Biochemist: The target is an iron chaperone from Bacteroidota, possibly just one domain of it: MNKTYKTIDEYIDLQEPRVRSVLERVRKAISKAAPNATETISYAMPTFKYYGYLVHFAVFKNHIGLYPSPDVIVAFEEELKEYKTSKKAVQFLLHKPIPYDLIANITKFRVKQNYDKAKKI

The starting nanobody, numbered sequentially along the chain, is: QVQLVESGGGLVQAGGSLRLSCAASGFAFSLYAMAWYRQAPGKEREWVAAISSDGDITKYADSVKGRFTISRDNAKNTVYLQMNSLKPEDTAVYYCYVGTSLKYWGQGTQVTVSA

Every structure and binding outcome here comes from computation, not from experiment.

In the first round, which way does predicted affinity move with I to F at position 57?

Structural biologist: Sharply downward, so the starting design remains the running best. The binder's I57, in CDR2, nestles against the target's loop residues T4 and Y5 and its helix residue L14. With F, the complex cannot be modelled reliably, perhaps because a rigid ring fits that spot poorly.

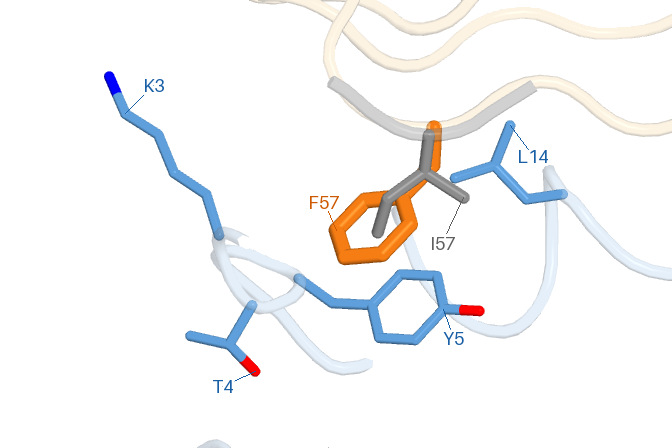
I to F at position 57, with the old side chain gray, the new one orange, and target residues K3, T4, Y5 and L14 blue. In every panel, a dashed line is a polar contact in that particular model; the text goes by what most predictions agree on, which may be fewer bonds.

Biochemist: With G to H at position 99, is the binder predicted to become less sticky?

Structural biologist: Yes, much less. G99 in CDR3 only grazes the target's D13, and H leaves no dependable binding arrangement. The loop may need glycine's small size or flexibility.

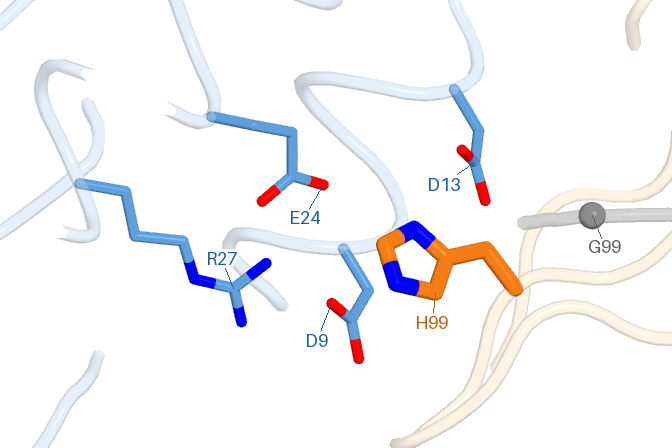
G to H at position 99, with target residues D9, D13, E24 and R27.

Biochemist: Does a variant with I to Y at position 51 and D to S at position 56 bind more tightly than the running best in the models?

Structural biologist: No, far less tightly. Both CDR2 residues start at the margins, I51 brushing the target's L14 and D56 its N2 and K3. The variant's placement is uncertain, and neither mutation can be blamed separately.

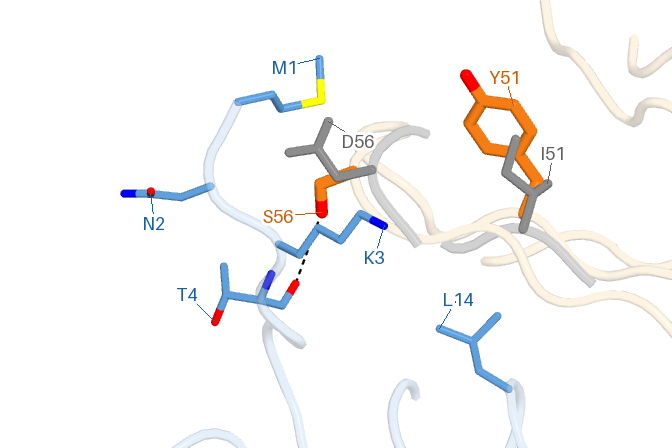
I to Y at position 51 and D to S at position 56, with target residues N2, K3, T4 and L14.

Biochemist: Does D to V at position 56 improve predicted binding, or is it a liability?

Structural biologist: Neither; it's about neutral and isn't kept. V rests against the target's K3, which D only skims. The negative charge here seems dispensable.

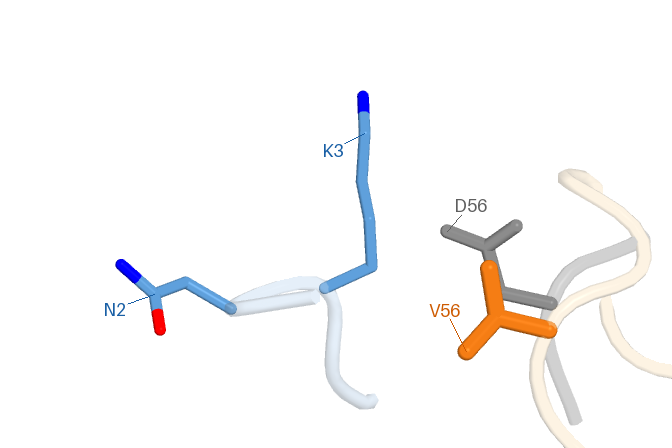
D to V at position 56, with target residues N2 and K3.

Biochemist: How do you rate D to W at position 54?

Structural biologist: Most likely neutral, by the prediction, so D stays. D54 in CDR2 lies against the target's K6 and forms a salt bridge with it. W keeps only the packing, and its broad ring against the lysine may make up for the lost charge pair.

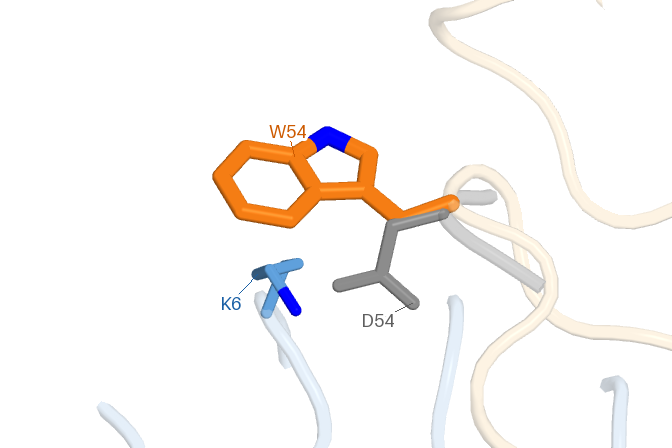
D to W at position 54, with target residue K6.

Biochemist: Tell me whether A to H at position 33 improves the computed affinity.

Structural biologist: No, it drops. A33 in CDR1 sits just at the reach of E10, D13 and L14 on the target's helix. H yields no trustworthy complex, possibly because its polar ring is too bulky for that gap.

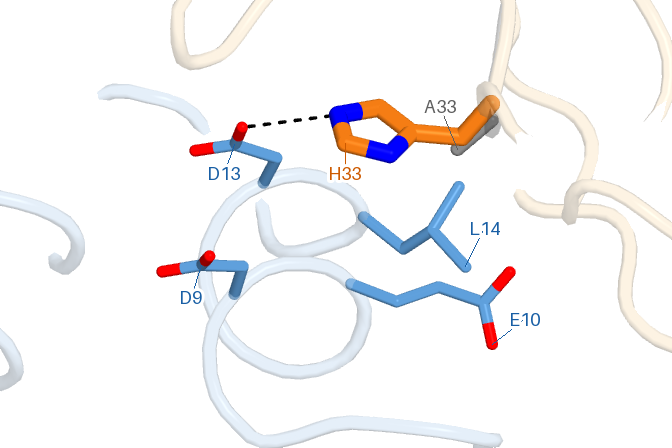
A to H at position 33, with target residues D9, E10, D13 and L14.

Biochemist: Where does predicted affinity go with K to L at position 59?

Structural biologist: Downward. K59 in CDR2 hydrogen-bonds to the target's Y5 and leans on L14. Leucine is shorter and has no polar tip, which may matter, though the variant's structure is too uncertain to tell.

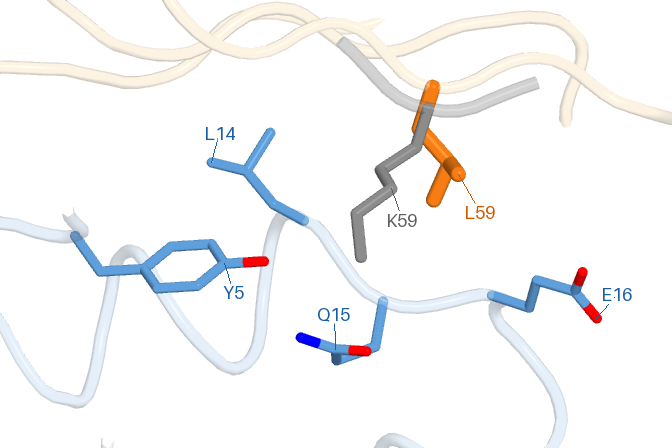
K to L at position 59, with target residues Y5, L14, Q15 and E16.

Biochemist: Is the binder expected to become less sticky with I to S at position 57?

Structural biologist: Yes, markedly, and it finds no convincing position on the target. Small, polar serine probably cannot replace isoleucine's hydrophobic contact with the target's T4, Y5 and L14.

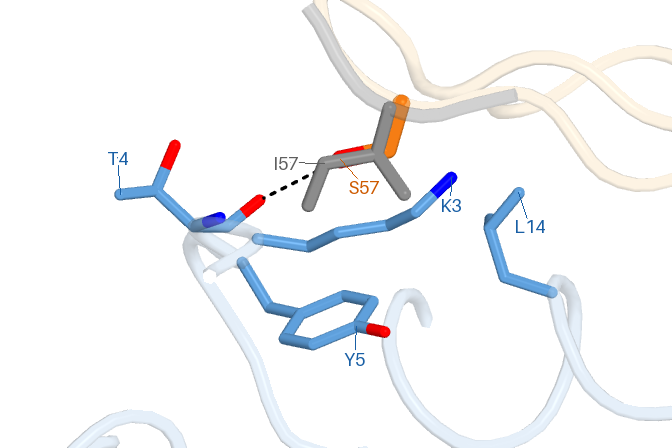
I to S at position 57, with target residues K3, T4, Y5 and L14.

Biochemist: With I to E at position 57 and G to Y at position 99, is modelled binding tighter than for the running best?

Structural biologist: No, much weaker, with no reliable complex. E would bring a charge to the target's T4, Y5 and L14, while Y adds bulk where glycine grazes D13. Either could be responsible, and the starting design still stands.

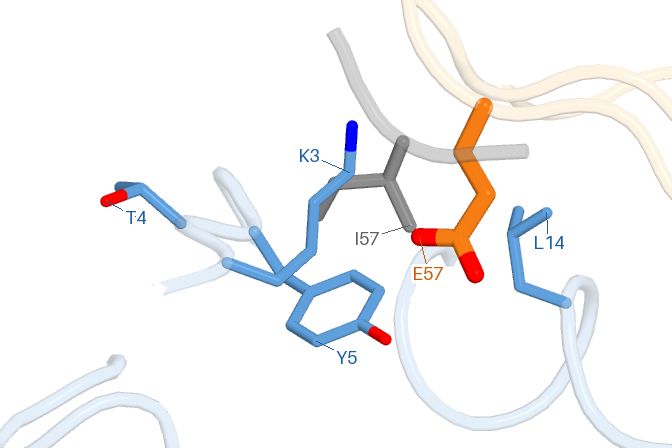
I to E at position 57, with target residues K3, T4, Y5 and L14.

Biochemist: Do D to E at position 56 and T to R at position 100 together improve binding, or are they a liability?

Structural biologist: They improve predicted binding, and this becomes the running best. T100 in CDR3 hydrogen-bonds to the target's D13. R gives that up, but lies along D9 and D13 and forms a salt bridge with D9, a natural match for an acidic helix face. E56 reaches the target's K3 more fully than D does, adding packing and a backbone hydrogen bond. The credit can't be divided.

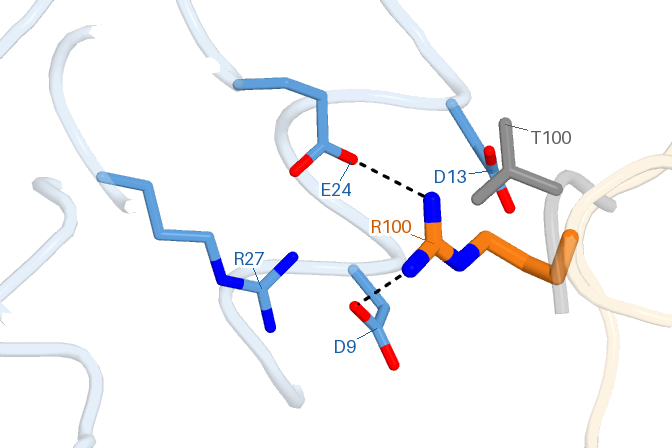
T to R at position 100, with target residues D9, D13, E24 and R27.

Biochemist: On that background, rate D to T at position 54 with R to A at position 100.

Structural biologist: Most likely harmful to predicted binding, so neither is kept. T54 loses the salt bridge to the target's K6 and hardly meets it. A100 loses the bridge to D9 and only skims D13. E56's backbone hydrogen bond to the target's K3 also goes. Lost charge pairing is a plausible cause, but the mutations aren't separated.

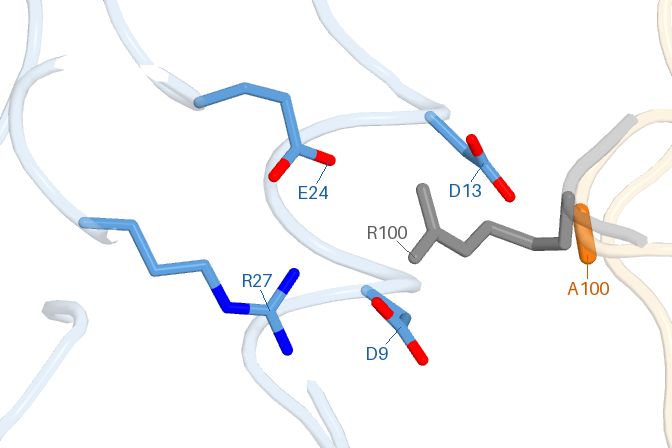
R to A at position 100, with target residues D9, D13, E24 and R27.

Biochemist: Does S to N at position 53 raise the computed affinity?

Structural biologist: No, it falls steeply, so S stays. S53 in CDR2 hydrogen-bonds to the target's E10 through both side chain and backbone. N can form hydrogen bonds too, yet gives no credible complex. The contacts don't explain why.

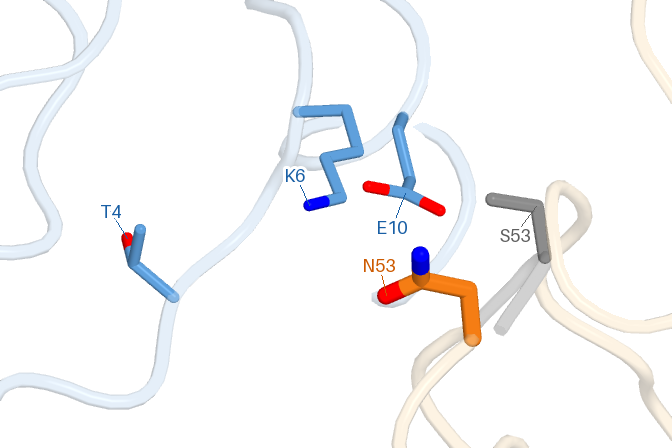
S to N at position 53, with target residues T4, K6 and E10.

Biochemist: In which direction does A to V at position 33 move predicted affinity?

Structural biologist: Upward, making a new running best. Where A only brushes the target's D13 and L14, V sits against both, and E10 as well. A compact nonpolar group seems to fill a gap that histidine suits poorly. The gain comes despite E56 losing its backbone hydrogen bond to the target's K3, so that bond looks inessential.

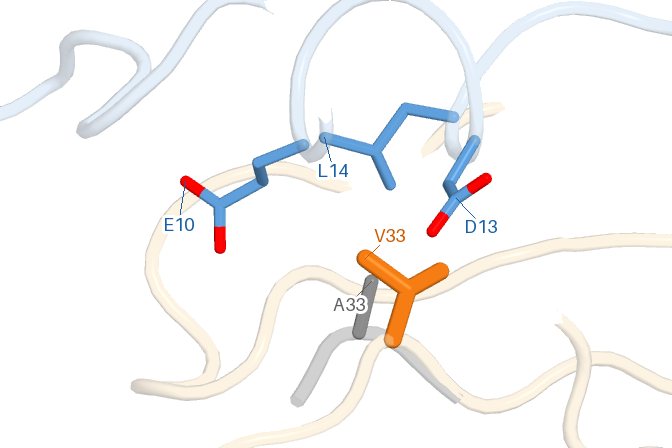
A to V at position 33, with target residues E10, D13 and L14.

Biochemist: Does I to L at position 57 make the modelled binder less sticky?

Structural biologist: No, it's about equally sticky, and I stays. L keeps the contacts with the target's T4, Y5 and L14 and also reaches K3. Given the results with F and S, this site appears to want a medium-sized aliphatic side chain.

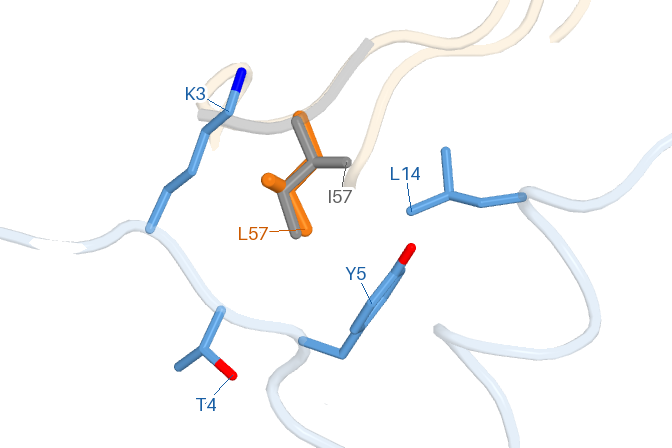
I to L at position 57, with target residues K3, T4, Y5 and L14.

Biochemist: Is the variant with S to Y at position 53 predicted to bind more tightly than the running best?

Structural biologist: Yes, more tightly, and it takes over. Y gives up serine's side-chain hydrogen bond to the target's E10 but keeps the backbone one, lies against K6 and E10, and hydrogen-bonds to T7. Its ring and long reach may supply what asparagine cannot, so size alone isn't the obstacle here. Elsewhere, the binder's S52 settles against E10, and R100 gains a salt bridge to the target's E24 while coming close to the like-charged R27.

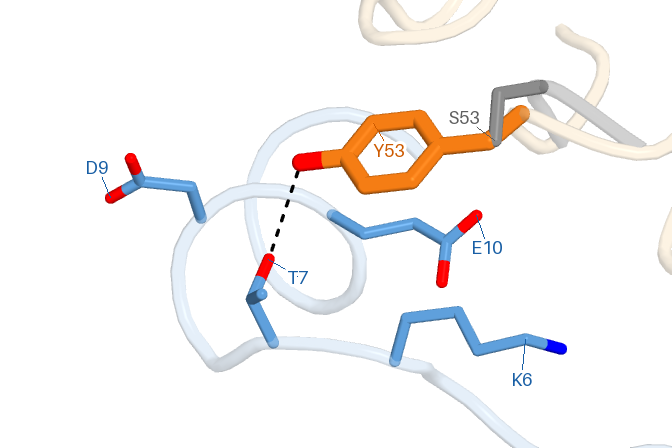
S to Y at position 53, with target residues K6, T7, D9 and E10.

Biochemist: Are I to M at position 51 and S to Y at position 52 a help or a liability?

Structural biologist: A serious liability in the prediction, so both are dropped. I51 has only glancing contact with the target's L14, while S52, also in CDR2, tucks against E10 and L14. Tyrosine could crowd the helix, but the structure is unreliable and M may contribute.

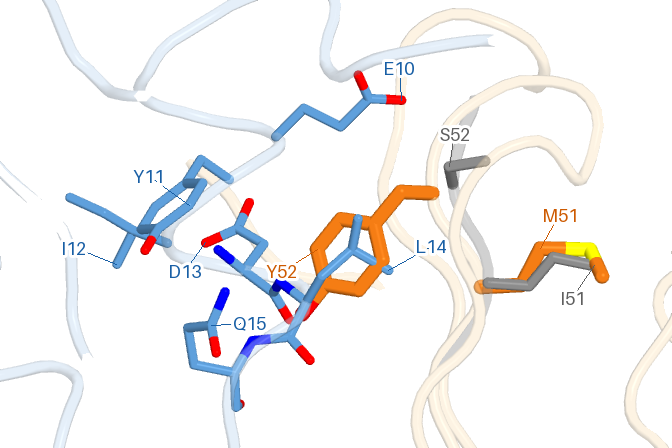
I to M at position 51 and S to Y at position 52, laid onto the earlier design's pose, with target residues E10 through Q15.

Biochemist: What's your rating of S to H at position 52 alone?

Structural biologist: Most likely very harmful to predicted binding, so S stays. Again no dependable complex emerges. This suggests that the space beside the target's E10 and L14 takes serine but not a ring.

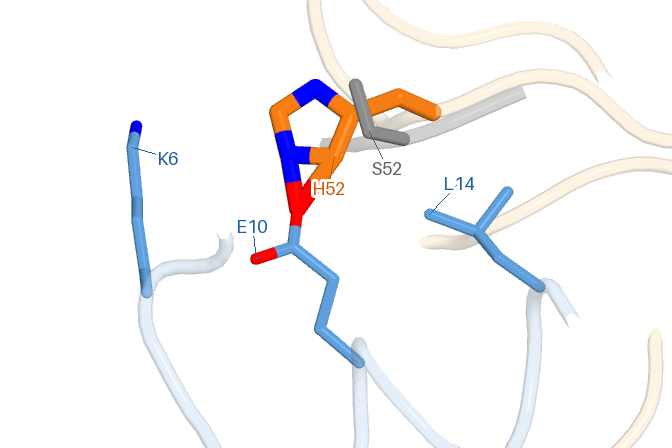
S to H at position 52, with target residues K6, E10 and L14.

Biochemist: Tell me whether V to R at position 33 improves the expected affinity.

Structural biologist: No, it drops heavily, and the binder's placement becomes uncertain. The target's acidic E10 and D13 might seem to invite arginine, but V sits snugly against them and the hydrophobic L14. As with histidine, a large polar side chain probably doesn't fit.

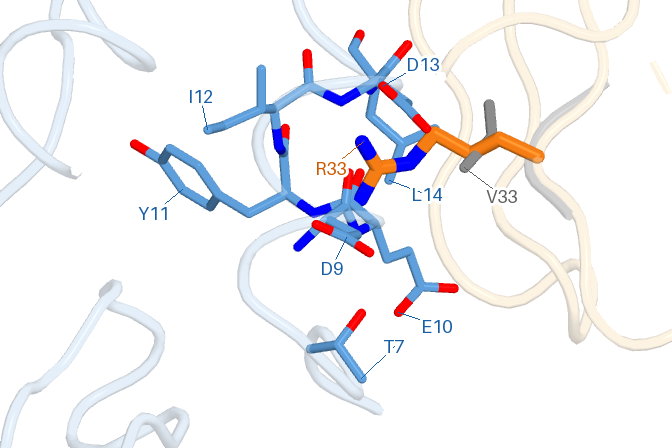
V to R at position 33, laid onto the earlier design's pose, with target residues T7 and D9 through L14.

Biochemist: Which design comes out best overall?

Structural biologist: The one carrying V33, Y53, E56 and R100. It has a confidently modelled interface and far better predicted binding than the start.

Its sequence is: QVQLVESGGGLVQAGGSLRLSCAASGFAFSLYVMAWYRQAPGKEREWVAAISYDGEITKYADSVKGRFTISRDNAKNTVYLQMNSLKPEDTAVYYCYVGRSLKYWGQGTQVTVSA

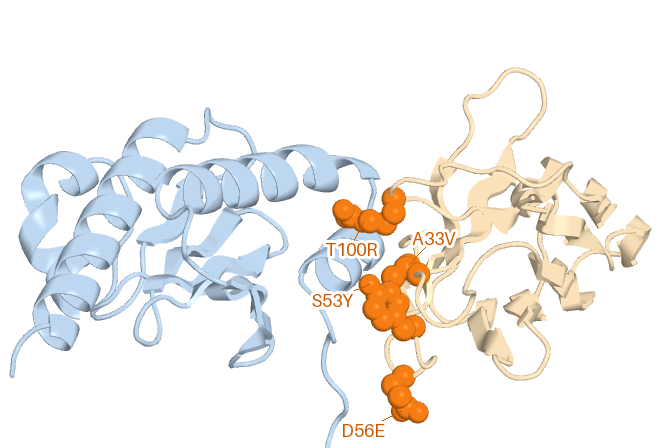
The whole final complex, with the target pale blue, the binder pale orange, and side chains that differ from the start as orange spheres.

Biochemist: So what does this target want from a binder?

Structural biologist: The predictions favor close, modest-sized side chains around the target's L14: V at binder position 33, S at 52, and I or L at 57. They also favor keeping K59, which still touches L14, though its hydrogen bond to the target's Y5 is absent from the final model. The binder's A50 meets L14 too, while framework residues Y37 and W47 cover the target's P17, with Y37 hydrogen-bonding to R20 and W47 touching E16. Those three binder positions are untested.

Around that core, the models favor Y53 against the target's K6, T7 and E10, and either D or W at binder position 54 beside K6. R100 ends up in salt bridges with the target's D9, D13 and E24, although its benefit is never isolated. Position 56 looks more tolerant.

The predictions argue against large polar residues at binder position 33, rings at 52, N at 53, F or S at 57, L at 59, and bulky replacements for G99.